The target was the antitoxin SocA-like Panacea domain-containing protein from Bacteroidota.

Target sequence: MNFKIDKSKAINSILYILNVLKGQGIPSDLHKVMKLLYFSDREHLVTYGFPITGDTYLKQQFGPVPSFSNYVVKGEEPDFKGIVSKDGIILSTDQQADLDDLSQSEVECLDHAIKKYSQYSFEDLTEISHDHAWNNSDWEIGYDKIAVEGNADGDMLAFINEKILNNNISFS

Starting minibinder sequence: SIEDFLKELLIEDPEEFFNLLYILMEIRRKNGKKDEEIKAIIDEMVKLIYEFGSENGVEDYMFFPPR

Co-folded model of the target and the binder:
Amino acid sequence: MNFKIDKSKAINSILYILNVLKGQGIPSDLHKVMKLLYFSDREHLVTYGFPITGDTYLKQQFGPVPSFSNYVVKGEEPDFKGIVSKDGIILSTDQQADLDDLSQSEVECLDHAIKKYSQYSFEDLTEISHDHAWNNSDWEIGYDKIAVEGNADGDMLAFINEKILNNNISFS
Amino acid sequence: SIEDFLKELLIEDPEEFFNLLYILMEIRRKNGKKDEEIKAIIDEMVKLIYEFGSENGVEDYMFFPPR
Repeated sequence: MNFKIDKSKAINSILYILNVLKGQGIPSDLHKVMKLLYFSDREHLVTYGFPITGDTYLKQQFGPVPSFSNYVVKGEEPDFKGIVSKDGIILSTDQQADLDDLSQSEVECLDHAIKKYSQYSFEDLTEISHDHAWNNSDWEIGYDKIAVEGNADGDMLAFINEKILNNNISFS
Repeated sequence: SIEDFLKELLIEDPEEFFNLLYILMEIRRKNGKKDEEIKAIIDEMVKLIYEFGSENGVEDYMFFPPR
């Protein structure tokens, strides 16, 4: 059970992370950027009842990975080629995030994730991201599990689960 | 040397390199992250990923996109 991807929010979240890390002189490796997206989506989800990006999080060996964002940064999304440059595992961009496409709450959550997690090592980020949601998933890490990991209370969890169900039902 | 062995493993068999990395991280986690010799090996393995991550699609073994 998942939210629907908001490609504009995902693109601009990636760009925002790359812009901030560059300004701080912190290398933007592939692993770090994917984990920062996860932590920011988790915080926004449990604080406001929906994620920033709505990307699909997959259980991978070294933690959750947002699927659409992973394709974008690897240059494998045709509509978004050239937005992110990759040299080995180091990501860079010449573009600025369009902050008109990110709400104040989304920027706050991105900033919080960057401040809290951007200095952790590969080992530490992996261990932190091997959380309860990751451990209790087989393939896809559902946003219901991510909300529990983010300490959503019972009312917020019920709200989140209702939004997930409504998104799936709207197929018809 | 250990560094040479790990470099060759990364280049020749990246799947096994990342499986070894994961195993070493699990051993350290289970021991309360007290094993400094294993930490040094993990740190060297991460350094090699940064240095040789463009060789033979190494970055794909960190994250394997489905489909």

All structures were computed rather than measured, as was every verdict on whether a substitution strengthened, weakened or maintained binding.

The first design made the substitution E59Q in the binder's fourth helix, where the glutamate formed a salt bridge with the target's K86. It was about as good a predicted binder as the starting design, which remained the current lead. The neutral glutamine only grazed target residues L30, K86 and I89, while the binder's M62 gained contact with I89. Either the salt bridge contributed little or the new packing made up for it.

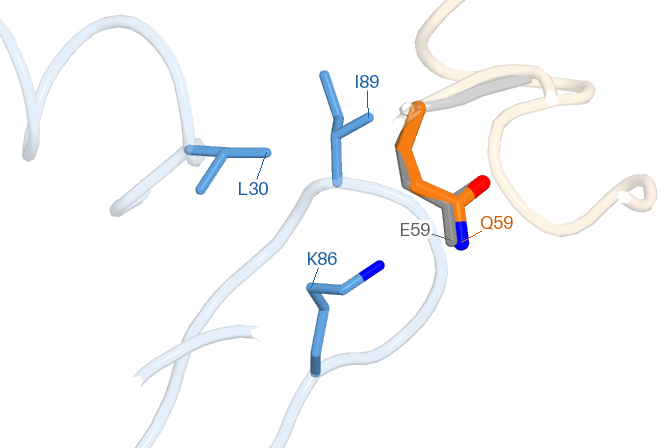
E59Q, with the old side chain in gray, the new one in orange, and target residues L30, K86 and I89 in blue. Each close-up shows one of several predicted models, with close polar atoms joined by dashes; the discussion ignores those that don't recur across predictions.

The next design combined L21W and R67L. L21, in the second helix, rested against the target's F62 and F122, whereas the terminal R67 only brushed the target's Y71. This was a far poorer predicted binder, and it could not be placed on the target with confidence. A bulky tryptophan may not have fitted against those aromatic rings, but the effects of the two substitutions could not be separated.

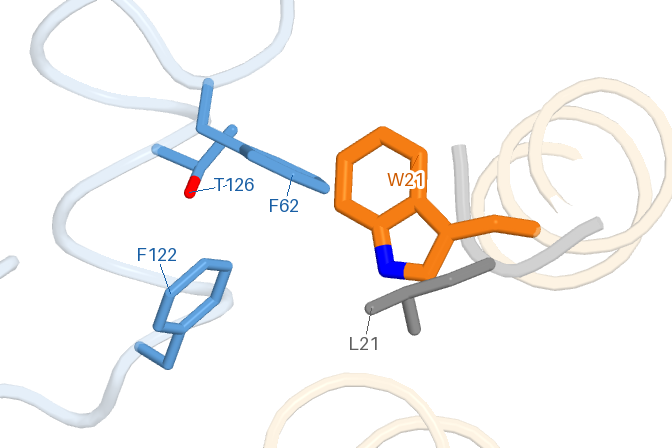
L21W with target residues F62, F122 and T126.

P66D changed a proline in the binder's C-terminal loop that had no consistent contact with the target. Predicted binding stayed about level with that of the current lead. The aspartate found no steady partner either, which probably explained the indifference.

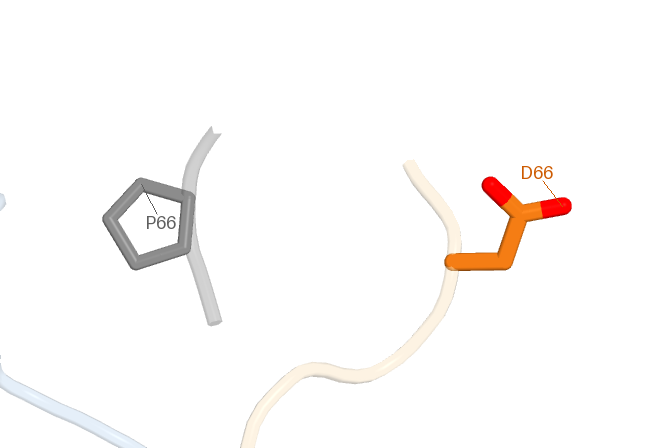
P66D, with the old binder laid onto the new pose and no target residue near enough to draw.

P66E replaced the same unengaged proline with a longer acidic side chain. The result was neither a better nor a poorer predicted binder. The extra reach brought no lasting contact, and the starting design was kept.

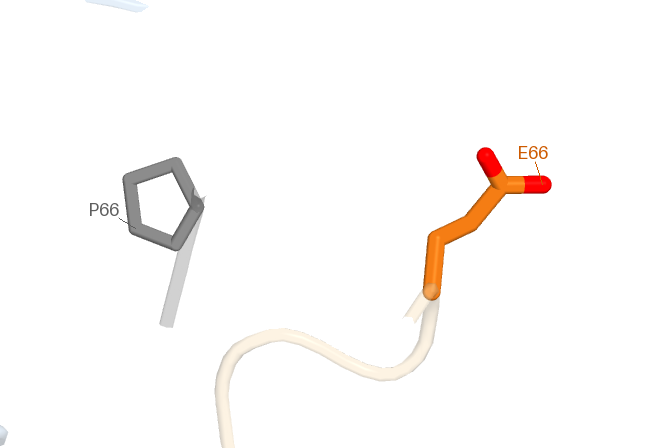
P66E, with the old binder superimposed on the new pose and no target residue close enough to show.

M25H was then paired with E59D. M25, in the second helix, lay against the target's F62, F122, E123 and T126, and E59 held the salt bridge to the target's K86. Together the substitutions made a poorer predicted binder. H25 hydrogen-bonded to the target's E123 and touched its T126 and E127, but lost both phenylalanines. D59 kept the salt bridge, packed against K86 and added a backbone hydrogen bond with the target's K74. The loss of nonpolar packing at position 25 seemed the likelier cause, although neither substitution was tested alone.

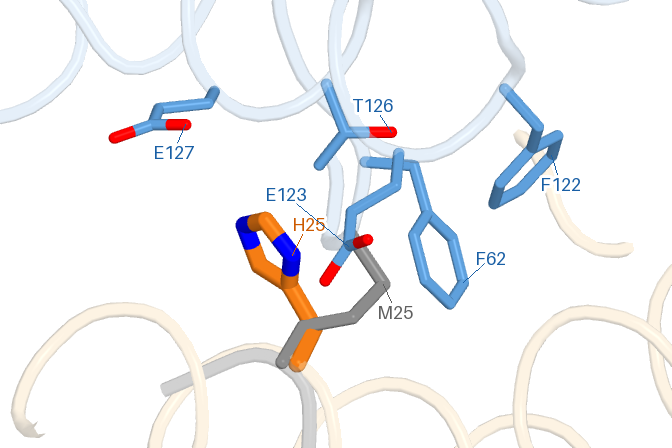
M25H with target residues F62, F122, E123, T126 and E127.

Another design joined Y22Q to M25I. Y22 lay against the target's Q61, F62 and H130, one helical turn from M25 and its contacts around the target's F62 and F122. The pair gave a comparable predicted binder and was not carried forward. Q22 gave up H130 but still touched Q61 and F62, and it hydrogen-bonded to Q61. I25 lost F62 while retaining the target's F122, E123 and T126. The new hydrogen bond may have offset the reduced packing.

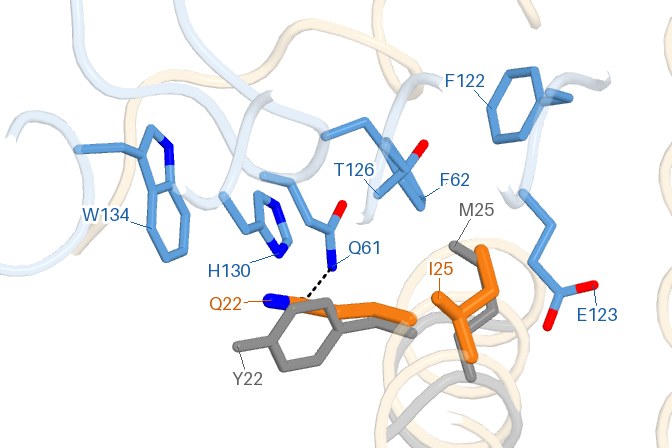
M25I and Y22Q with target residues including Q61, F62, F122, E123, T126 and H130.

F64R altered a loop residue whose contact was a backbone hydrogen bond with the target's Q60. This design was a better predicted binder and became the current lead. R64 preserved that bond and added a backbone-to-backbone hydrogen bond with the target's Q61. Nearby, the binder's F63 gained packing against target residues M34 and N70, and its P66 against the target's K59, although the binder's R29 lost touch with the target's E127. Because the gains involved the backbone and neighboring residues, arginine probably helped by changing how the loop sat, with no sign of a new charge pair.

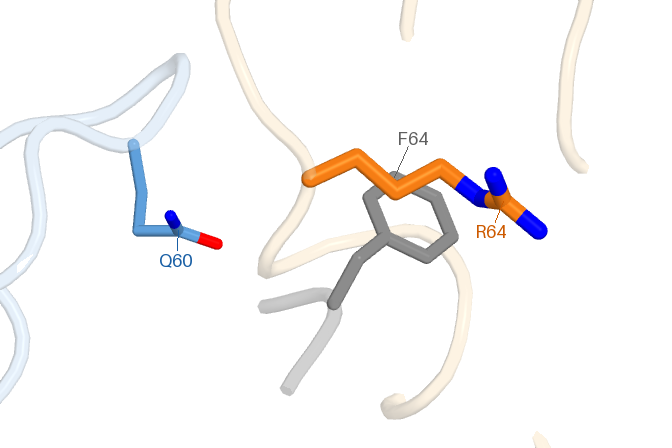
F64R with target residue Q60.

On that background, M25K replaced the methionine that contacted the target's F62, F122, E123 and T126. A poorer predicted binder resulted. Lysine kept E123 and T126 but left both aromatic rings, while the binder's R29 regained the target's E127. As a lone substitution, it supported what histidine had suggested: despite the acidic residues nearby, this site seemed to need a nonpolar side chain.

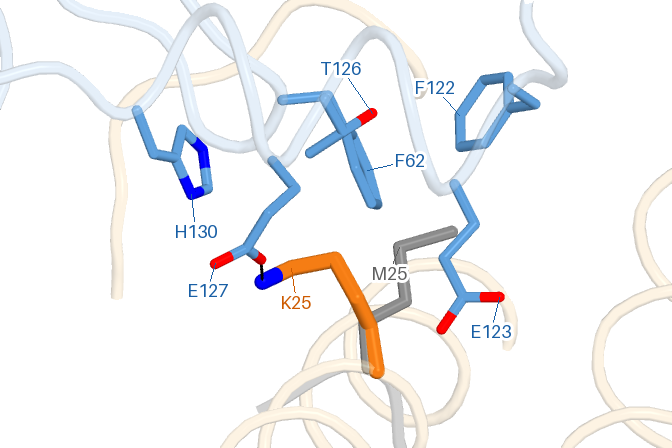
M25K with target residues F62, F122, E123, T126, E127 and H130.

M25I and E59D were next tried together. In the current lead, M25 still covered the target's F62, F122, E123 and T126, while E59 touched the target's L30 and paired with its K86. The combination was a better predicted binder and took over as the current lead, with F64R retained. I25 kept all of methionine's partners, and D59 both packed against K86 and maintained the salt bridge. The binder's E26 also gained a hydrogen bond to the target's H130, and its R29 again met the target's E127. Shorter, less flexible side chains may have preserved the same chemistry at a lower cost in lost motion. Neither substitution could take the credit alone, and each had appeared earlier in a pair that brought no improvement.

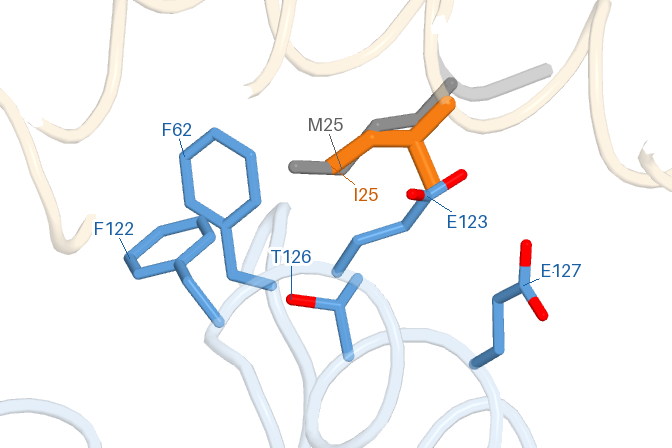
M25I with target residues F62, F122, E123, T126 and E127.

The following design carried Y22D and K30A, both in the second helix. Y22 contacted the target's Q61, F62 and H130, while K30 had no regular partner. As a predicted binder it roughly matched the current lead, which stayed in place. Like glutamine before it, D22 hydrogen-bonded to Q61 and remained against Q61 and F62. The binder's I25 lost F62, however, and its E26 lost the bond to H130. An aromatic ring at position 22 thus appeared dispensable when a polar replacement could engage Q61.

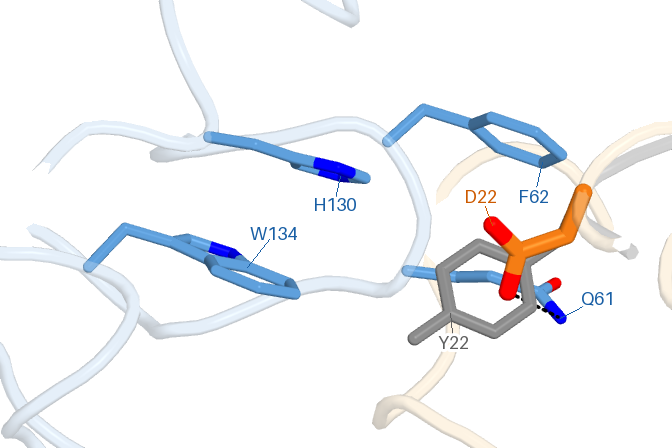
Y22D with target residues Q61, F62, H130 and W134.

R29K exchanged one positive side chain for another where the second helix leaned on the target's E127. Predicted binding was essentially unchanged. Lysine kept that contact, presumably because it offered similar length and charge, and the loss of a hydrogen bond between the binder's N19 and the target's Q61 carried no evident cost.

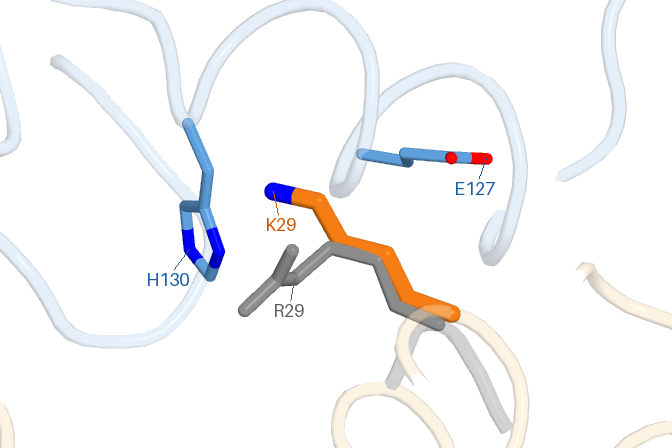
R29K with target residues E127 and H130.

F18P and D59S changed two separate parts of the interface. F18, in the second helix, sat against the target's F62, and D59 formed the salt bridge with the target's K86. The design was a much poorer predicted binder, with no reliable bound arrangement from which to read contacts. Proline lacks the backbone hydrogen needed for helical bonding, so it may have distorted the helix as well as removing an aromatic contact. Losing the charge at position 59 had been tolerated with glutamine, which made proline the stronger suspect without clearing serine.

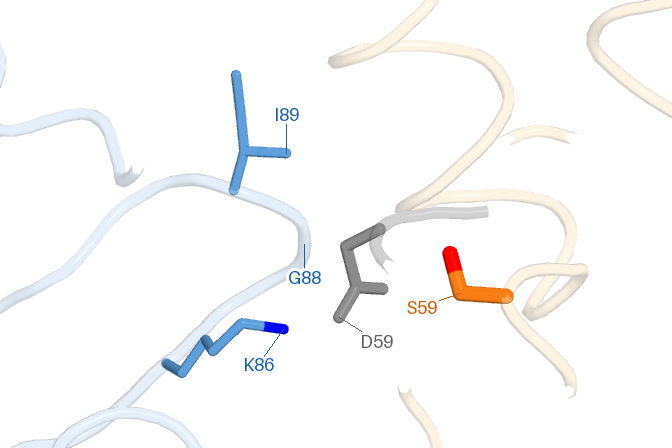
D59S with target residues K86, G88 and I89, the variant laid onto the earlier design's pose.

N19D put a negative charge on a second-helix position that hydrogen-bonded to the target's Q61. It gave an equivalent predicted binder and was not adopted. Aspartate, nearly the same shape as asparagine, also bonded to Q61, so either side chain apparently served.

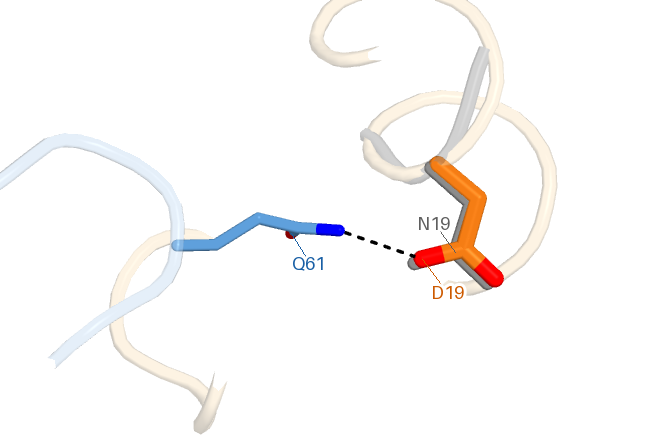
N19D with target residue Q61.

R64Y revisited the loop position that made backbone hydrogen bonds with the target's Q60 and Q61. Compared with the current lead, this was a poorer predicted binder. Y64 kept only the bond to Q60. The binder's F63 also lost the target's M34 and N70, and its E26 no longer bonded to the target's H130. Much of what had arrived with F64R was undone, suggesting that an aromatic residue here seated the loop less well than arginine did.

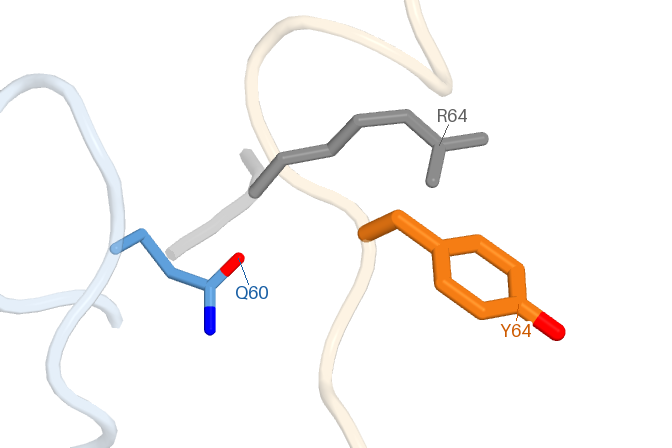
R64Y with target residue Q60, the old binder laid onto the new pose.

R29Y was combined with F63L. R29 touched the target's E127, and F63, in the loop, nestled among the target's L30, M34, V65 and N70. The outcome was a far poorer predicted binder. Y29 still met E127, as the binder's I25 now did too, but L63 reached only L30 and V65. Packing was also lost between the binder's D59 and the target's K86, and between the binder's M62 and the target's L30. Leucine was probably too small for this largely nonpolar site, though a contribution from R29Y could not be excluded.

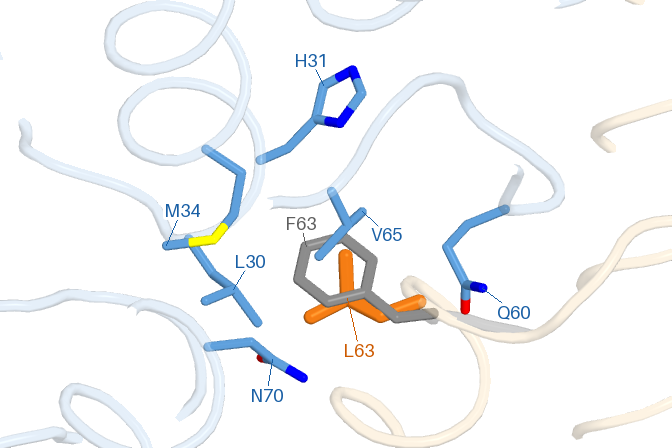
F63L with target residues L30, H31, M34, Q60, V65 and N70.

N19D returned alongside Y50V. N19 bonded to the target's Q61, while Y50, in the third helix, hydrogen-bonded to the target's D29 and lay against its D29, I89 and I90. This design was on a par with the current lead as a predicted binder. D19 kept its bond, but V50 retained only I90. Elsewhere, the binder's R64 gained a further hydrogen bond to Q61, and its E26 lost the one to the target's H130. Tyrosine's contacts were perhaps worth less than they looked, or were compensated elsewhere.

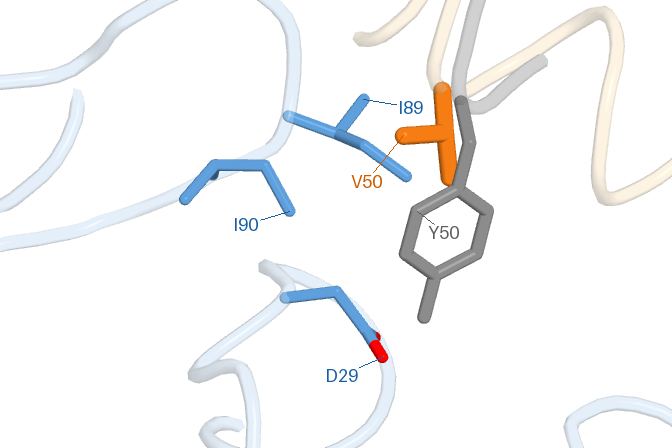
Y50V with target residues D29, I89 and I90.

Y50V was also paired with R29K, changing the tyrosine that met the target's D29, I89 and I90 and the arginine beside the target's E127. Again the design was no better or poorer a predicted binder, and the current lead stood. K29 held on to E127, while V50 merely skimmed I89 and I90. The target's Q61 lost its hydrogen bond with the binder's N19 but gained a backbone hydrogen bond with the binder's Y61. This strengthened the inference that position 50 did not need a large side chain.

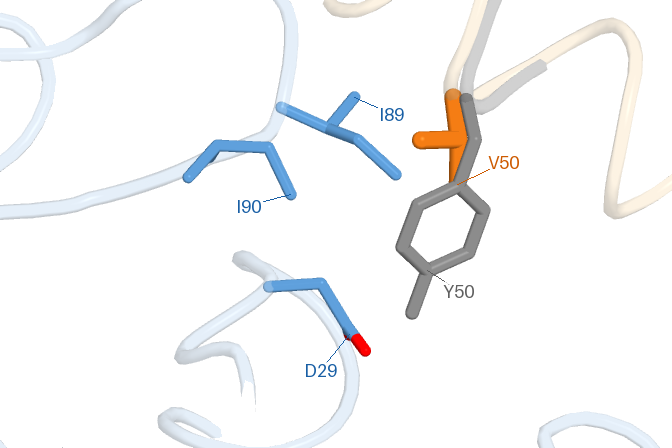
Y50V beside the target's D29, I89 and I90.

The best design overall was therefore the one carrying M25I, E59D and F64R. It was a better predicted binder than the starting design, and its interface was modelled with confidence.

Final sequence: SIEDFLKELLIEDPEEFFNLLYILIEIRRKNGKKDEEIKAIIDEMVKLIYEFGSENGVDDYMFRPPR

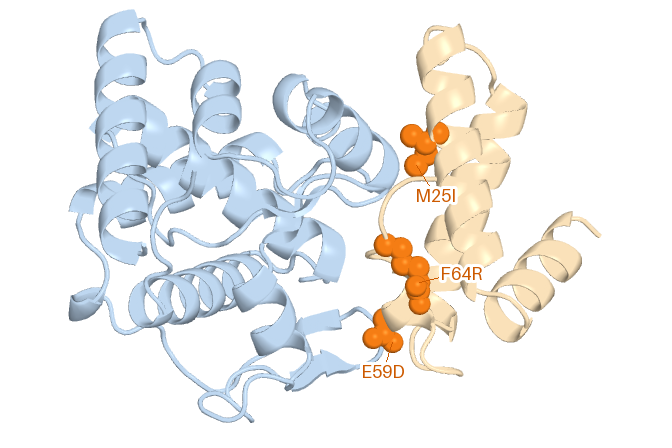
The whole final complex, with the target in pale blue, the binder in pale orange and the side chains that differ from the start as orange spheres.

Taken together, the predictions favored a binder that covered two nonpolar areas of this target. The target's F62 and F122 were met by the binder's F18, L21 and I25. Position 25 did best with a nonpolar side chain, methionine or isoleucine, while designs with lysine or histidine there fared worse. Proline at 18 and tryptophan at 21 looked worth avoiding, although each was tried only with a second substitution. The other area, around the target's L30, M34 and V65, appeared to want the full aromatic ring of the binder's F63. Beside it, arginine was favored over phenylalanine or tyrosine at binder position 64, with the loop's backbone bonded to the target's Q60 and Q61.

Around these areas the predictions were more permissive. The best design paired its D59 with the target's K86, though a charge there had not seemed essential, and binder positions 19, 22, 29 and 50 each accepted a similar or smaller side chain. The salt bridges from the binder's R28 and K33 to the target's acidic E123, D124 and E127 were present in both the starting and final designs, but their importance was never tested. The favored approach was to keep the second helix intact, fill both nonpolar sites without crowding them, and hold the C-terminal loop close against the target.